# A nanobody against a predicted lactoylglutathione lyase

A phenylalanine stands directly after another in a loop of this target, followed by glycine, asparagine and proline. The protein is a predicted lactoylglutathione lyase from Thermoactinomycetaceae, or possibly one domain of it, and the binder is a nanobody of 118 residues. Every structure and binding outcome here is computed, and none comes from measurement.

Target sequence: MYQKIHREGIEVHRWVEPSGIYETHLHVRDLKKSVSFYQNQLGLKLCYSEPERKLAFFWVGQARQQMLGLWEKPEDQIVRSHFAFSVSLRDLELAPAFLAEQGIKYRDFFGNPGGEPTVHSWMPAASLYFEDPDGHSLEYIALLPEGPRPELGAIPLSRWRELHQQIDKK

Starting nanobody: QVQLVESGGGLVQPGGSLRLSCVASGFALSDYINNWFRQAPGKEREFVAGVDDSGSSTYYADSVKGRFTVSRDDAKNTVYLQMNSLKPEDTGVYYCKRNDYGGVDELWGQGTQVTVSS

Folding the sequences together gives this model.
Amino acid sequence: MYQKIHREGIEVHRWVEPSGIYETHLHVRDLKKSVSFYQNQLGLKLCYSEPERKLAFFWVGQARQQMLGLWEKPEDQIVRSHFAFSVSLRDLELAPAFLAEQGIKYRDFFGNPGGEPTVHSWMPAASLYFEDPDGHSLEYIALLPEGPRPELGAIPLSRWRELHQQIDKK
Amino acid sequence: QVQLVESGGGLVQPGGSLRLSCVASGFALSDYINNWFRQAPGKEREFVAGVDDSGSSTYYADSVKGRFTVSRDDAKNTVYLQMNSLKPEDTGVYYCKRNDYGGVDELWGQGTQVTVSS
């Protein structure tokens, strides 16, 4: 019995299962300029700053949910990075006007300047892209309530809505 | 070397056709989004057509829909742009581009000239 259970037993792996990404960091060439961008243009809340170490941290969303850290580095040590801010679909639809008011150029997934949000149909989610002062690729992404449609690939938000909800003209 | 090399541009009369090719070296096109852009003199570079990494989703600028077709041959590591019913306003330098989903890992080709003139 013992050896039969041992031979037929499946080795059980206990994985550490993350529940989310709590923080990410960016290297920036000018901390004061970047703090102004993330705080004053994007509206993130500064939660910690340590001038001697040339760093600053922001809450993303509510306090103690997620953080973005900025570290000032020499320009030749800056590597372009990417991450996406999770937003509601309502806020994503307002993002073009918001970014324009802040003087921030934005693009769709294919690189069209001023394009409408792109739907990644396999998620599904709608996305819009822009850059910070160091050229880091930022994204607003909003989950969509419909089921995945991977066969559609990446399509404009207006096309997604035609397929699912009979969108009225704006 | 990691590179994209366009070919197939040239002079053509209005109503004519051209087929552009973009051959990738040093990476697989199927790992990336593959796009065609064009730039007329004095204008900004504009999106023309694209195919996603899976090869199943294609997209076109409104100005070229129904006239242009993008395709990809993974065995030849090549993306194509078939251009039919060409118009003078299609004149410009056509660039092949690939990028990852995050828009960080971008690569452009050198471009190929397309001139549509009688």

Numbering is sequential along each chain, without an antibody scheme. Each variant makes substitutions in the running best and is compared with it. The first running best is the starting nanobody, which has no reliable modelled placement on the target.

## The binder's three CDR loops

The first variant combines Y59F in CDR2 with Y101M, G102Q and V104E in CDR3, none of which has a known partner at the outset. Once these substitutions are made, the binder is predicted to grip the target more loosely than the running best does. Its placement remains uncertain, so contacts cannot explain the decline.

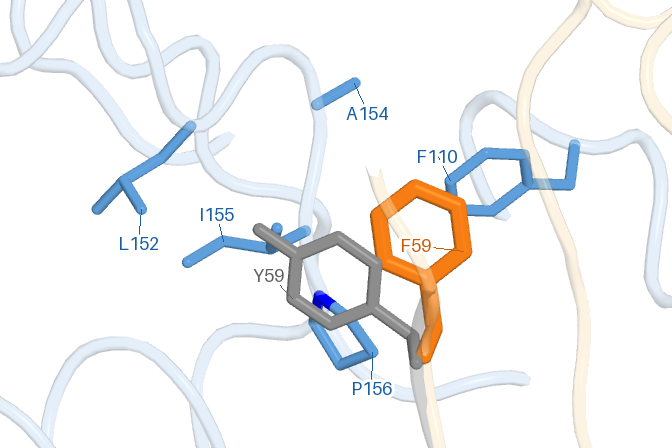
Y59F near target F110, A154 and P156, with the old binder laid onto the new pose, the old side chain gray, the new one orange and target residues blue. The close-ups each come from a single predicted structure, whose polar contacts are dashed; the text counts only contacts that most of the models share.

The next variant changes all three loops with N35D, S56R, V104I and E106H, again at positions without established contacts. Its predicted effect is to reduce binding. No dependable interface emerges, and the loss cannot be assigned to any one substitution.

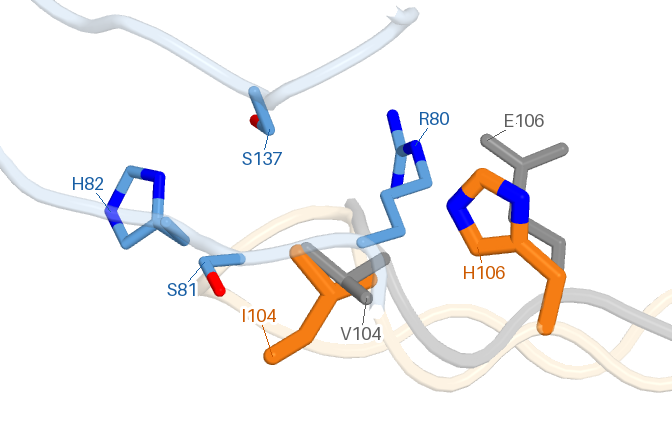
V104I and E106H with target R80, S81, H82 and S137.

G102S adds a small polar side chain to a CDR3 glycine with no known partner. Predicted affinity goes down. The binder's position is still unresolved, leaving the cause open.

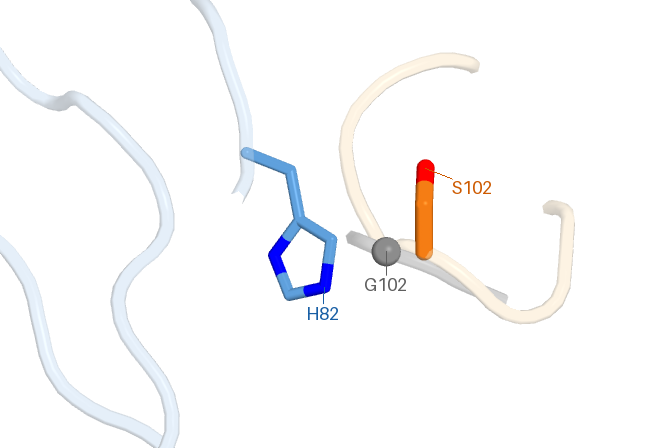
G102S with target H82.

I33Y and G102Y put aromatic rings into CDR1 and CDR3, where the old residues have no defined contacts. Computed affinity after this pair is reduced. Tyrosine often serves antibodies well, but these additions yield no trustworthy complex.

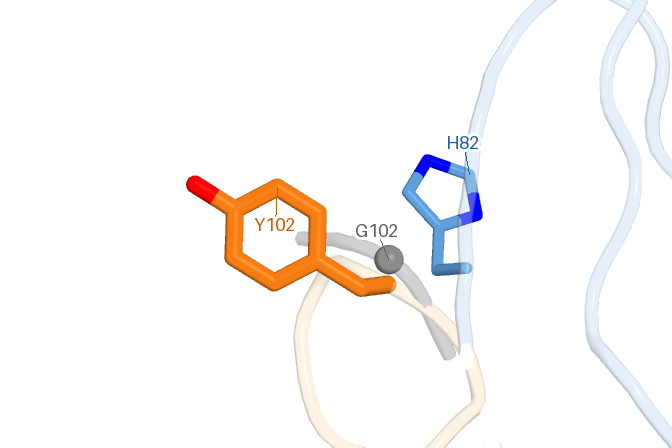
G102Y with target H82.

I33D, S56Y, G103I and V104I alter more positions of unknown role, adding charge to CDR1 and bulk to CDR2 and CDR3. The binder is expected to hold the target less tightly than the running best does. There are still no reliable contacts to interpret.

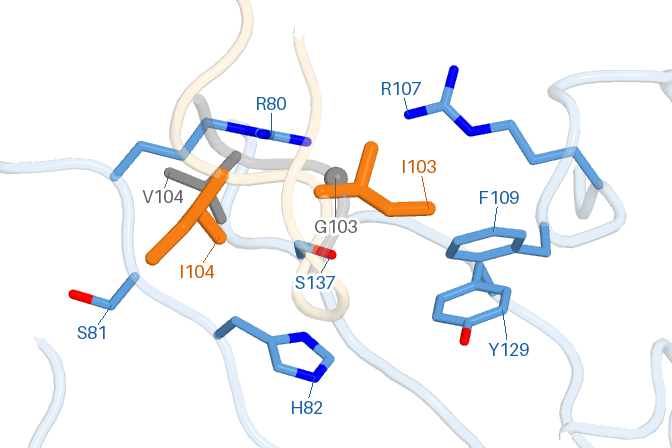
V104I and G103I with target R80, H82, R107, F109 and Y129.

## The CDR3 glycines and binder position 59

G103D places an acid on the second CDR3 glycine, whose partners are also unknown. Relative to the running best, it reduces predicted binding. The binder finds no settled position, so the effect of the charge cannot be traced.

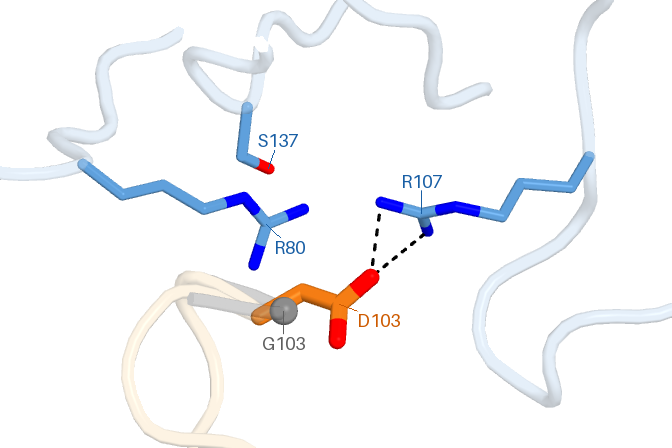
G103D with target R80, R107 and S137.

G102L tries a hydrophobic side chain at the first glycine, still without a defined partner. Predicted affinity falls, and the model offers no dependable contacts to say why.

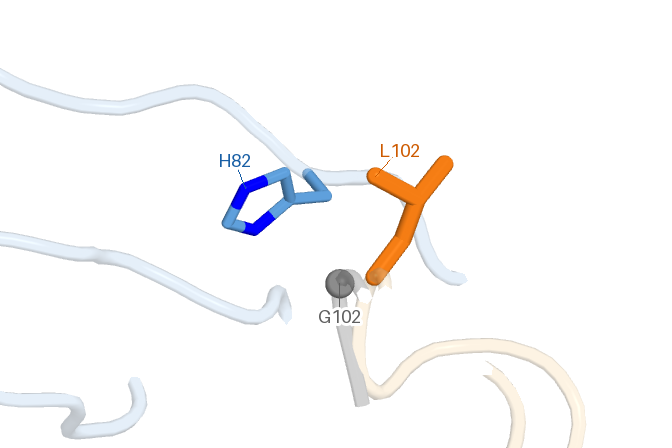
G102L with target H82.

G102R gives the same glycine a long, positively charged side chain. Modelled affinity is reduced, and the placement stays uncertain. Since serine, leucine and arginine each lose here, the loop may need glycine's backbone freedom, though no contact demonstrates this.

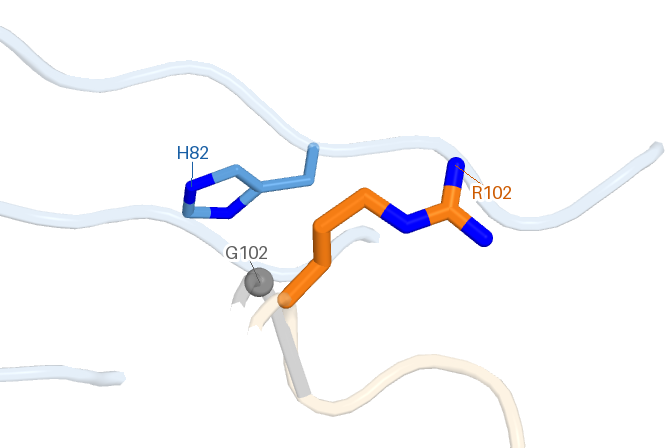
G102R with target H82.

Y59S exchanges a CDR2 tyrosine with no established contacts for a small hydroxyl side chain. With this substitution, the binder is predicted to grip the target far more tightly, and the variant becomes the running best. A credible complex appears, in which binder S59 lies against target F110 and hydrogen-bonds to target D108 and N112. Serine probably lets the target loop approach where a tyrosine ring would obstruct it, while offering its polar groups a partner.

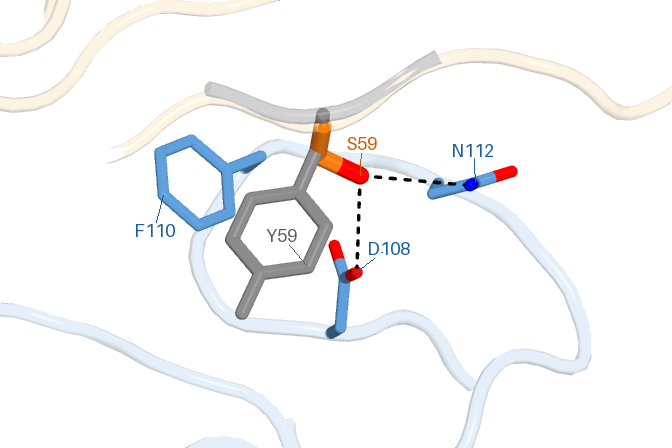
Y59S with target D108, F110 and N112, the old binder laid onto the new pose.

## CDR2 and the target's phenylalanine loop

T58D and S59K come next. Binder T58 only grazes target F110, while S59 makes the contacts just described. The pair's predicted effect is to reduce binding. Binder D58 has no lasting partner, and K59 stays against target F110 and forms a salt bridge with D108, but lacks the hydrogen bond to N112.

Elsewhere, binder I33 gains contact with target F110, and binder V104 with target H82. However, binder S57 loses its hydrogen bond to the backbone of target L152, and the backbone of binder Y60 loses its bond to target N112. The salt bridge apparently does not repay the disturbed hydrogen bonding.

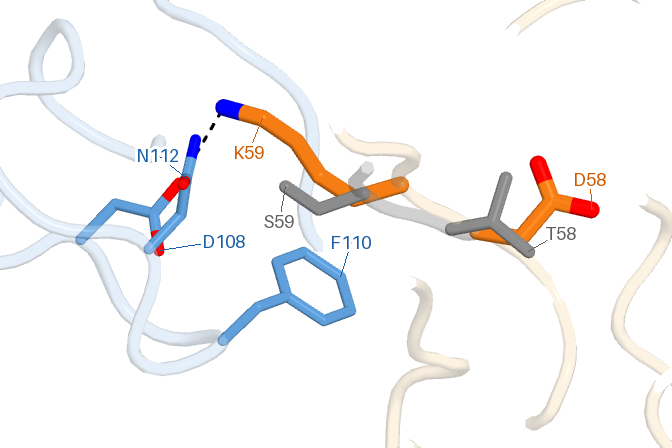
S59K and T58D with target D108, F110 and N112.

D53M and S57N also change CDR2. Binder D53 has no consistent partner, while S57 touches target A154 and hydrogen-bonds to the backbone of L152 and A154. Predicted affinity goes up, and both substitutions are carried forward. Binder M53 now rests on target F109. Binder N57 touches target F110 and A154, keeping the bond to L152 but not that to A154. Better coverage of the phenylalanines is a plausible reason, as methionine suits an aromatic surface better than aspartate does, but the two substitutions share the credit.

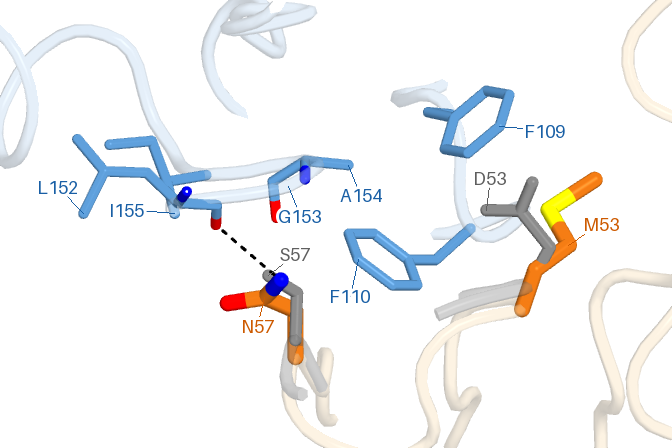
S57N and D53M with target F109, F110, L152 and A154.

## The target's R80 stretch and the paired rings

S59T and V104L each add a carbon. Binder S59 touches target F110 and bonds to D108 and N112. Binder V104 lies along target R80, S81 and H82, with a backbone hydrogen bond to R80. Computed affinity after these substitutions is reduced. Binder T59 touches target F110 and N112, and binder L104 extends to target S137, but neither keeps its predecessor's hydrogen bonding. The extra bulk may displace polar groups that need exact spacing.

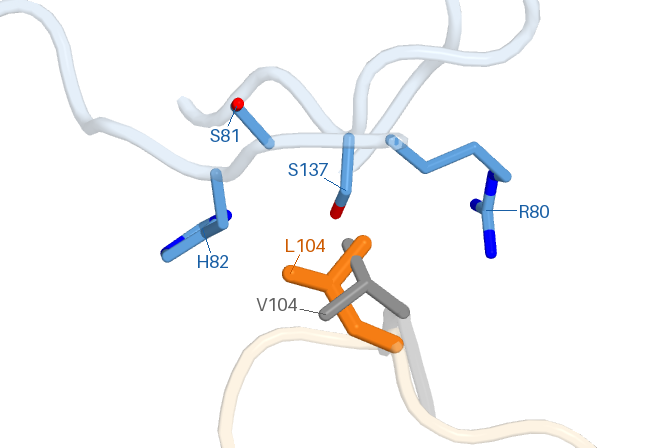
V104L with target R80, S81, H82 and S137.

The next variant carries G50A, T58V, G102Y and E106R. Binder G50 and T58 brush target F110, the backbone of binder G102 bonds to target H82 and S137, and binder E106 forms a salt bridge with target R80. Once these changes are made, the predicted grip is far looser.

Binder A50 presses on target F110, while V58 still only skims it. Binder Y102 keeps the backbone bonds and leans on target H82. Binder R106 gains a salt bridge to target E131 and a bond to the G135 backbone, but puts positive charge against target R80. Binder F47 loses target F110, and binder S59 loses its bonds to target D108 and N112. Repulsion and crowding around the ring could both contribute.

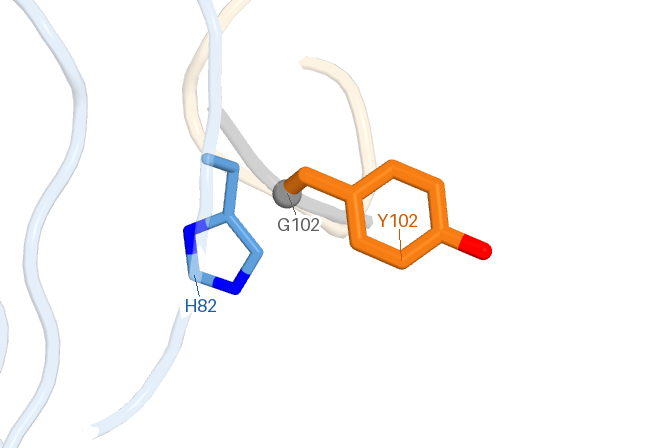
G102Y with target H82.

I33V, D52E, S56R and N99Y span all three loops. Binder I33 touches target F109 and binder D52 touches target F110, whereas binder S56 and N99 have no regular partners. This variant improves predicted binding and becomes the running best.

Binder V33 and E52 each reach both target phenylalanines, and E52 also meets target A154. Binder R56 bonds to the backbone of target E151. Binder Y99 lies against target R107 and hydrogen-bonds both to it and to the backbone of F109, F110 and G111. Binder N57 also gains a bond to the backbone of target A154, and binder Y101 gains contact with target M123. Putting idle positions to work and enclosing the rings probably both help, although no substitution is isolated.

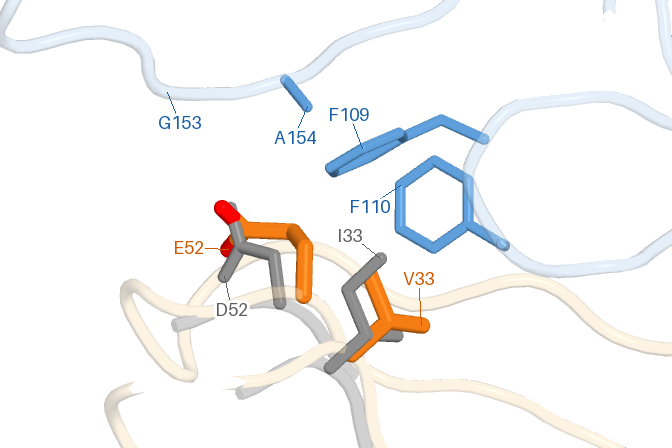
D52E and I33V with target F109, F110, G153 and A154.

## Binder side chains around target F109 and F110

Y101R replaces a CDR3 tyrosine that touches target F109, H120 and M123 and hydrogen-bonds to H120 and W122. Predicted affinity stays about the same, so the running best keeps tyrosine. Binder R101 retains contact with target F109 and the bond to H120, and trades W122 and M123 for a salt bridge with E139. Both side chains combine a flat group with hydrogen-bond donors, which may explain the even exchange.

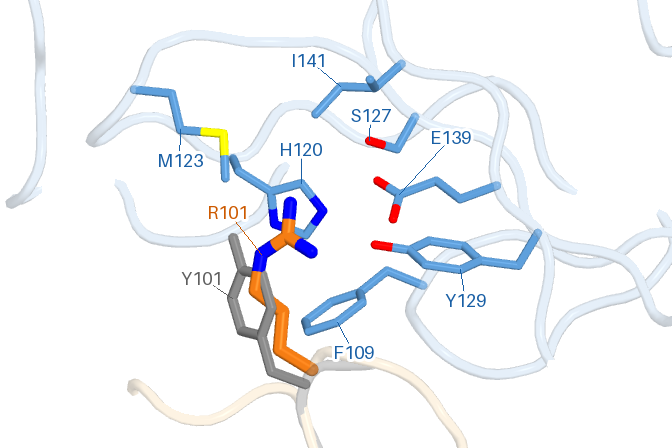
Y101R with target F109, H120, M123 and E139.

S59Y restores the original tyrosine where serine now touches target F110 and bonds to N112. Modelled affinity after this substitution is greatly reduced. Binder Y59 contacts target F110 and P156 but makes no bond to N112. Binder F47 loses target F110, binder N57 loses its packing against target A154, and the binder Y60 backbone loses target N112. This single change supports the inference that a large ring here pushes its neighbours off the target.

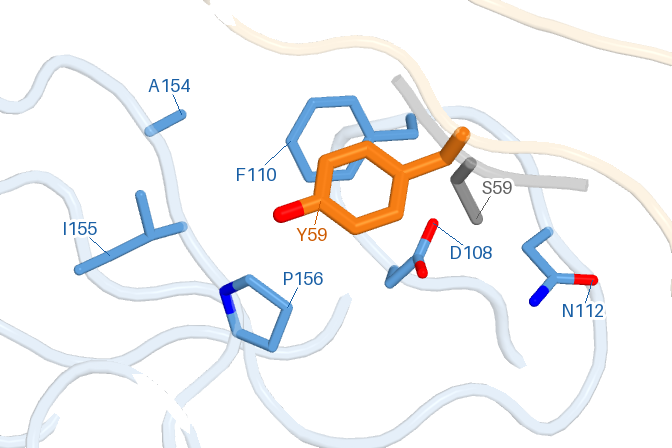
S59Y with target F110, N112, A154 and P156.

G50E, E52P, Y101I and G103R alter CDR2 and CDR3 together. Binder G50 grazes target F110, binder E52 touches target F109, F110 and A154, binder Y101 has the contacts described above, and the binder G103 backbone bonds to target R80. With these substitutions, the binder is expected to hold the target far more loosely. It no longer has a reliable placement, so contacts cannot identify the cause. Burying an acid, stiffening CDR2, removing tyrosine's hydroxyl and bringing arginine near target R80 are all possibilities.

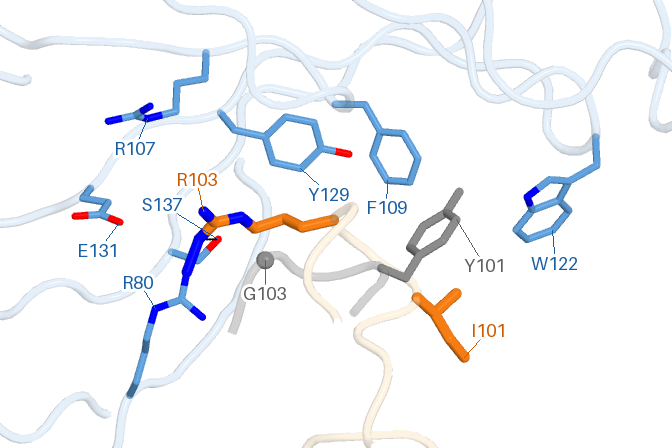
Y101I and G103R with target R80, R107, F109 and W122.

## What this target wants from a binder

The best design overall carries I33V, D52E, D53M, S56R, S57N, Y59S and N99Y. It has a confidently modelled interface and is predicted to bind far better than the starting nanobody.

Final nanobody: QVQLVESGGGLVQPGGSLRLSCVASGFALSDYVNNWFRQAPGKEREFVAGVEMSGRNTSYADSVKGRFTVSRDDAKNTVYLQMNSLKPEDTGVYYCKRYDYGGVDELWGQGTQVTVSS

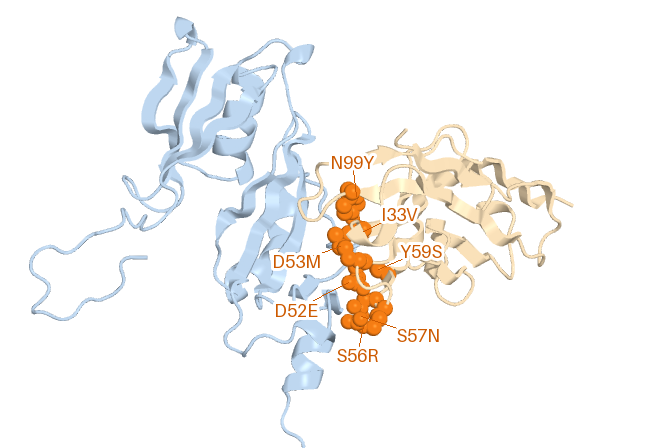
The whole final complex, with the target pale blue, the binder pale orange and side chains that differ from the start as orange spheres.

The predictions favor enclosing target F109 and F110 with nonpolar surface, supplied by binder V33, M53, framework F47 and the carbon chain of E52. They also favor polar partners for the exposed target backbone: binder N35 and Y99 along the phenylalanine loop, and binder R56 and N57 along target E151 to A154. The clearest preference is for a small polar serine at binder position 59, which lets both it and the binder Y60 backbone reach target N112.

In CDR3, the predictions accept tyrosine or arginine at 101. They favor keeping G102, G103 and V104, whose backbone bonds to target R80, H82 and S137. The favored design also pairs binder E106 with target R80 and binder E44 with target K105.

The main thing to avoid is a bulky ring at binder position 59. On weaker evidence, often from combined substitutions, the predictions also disfavor side chains on binder glycines 50, 102 and 103, replacement of binder V104, and positive charge facing target R80.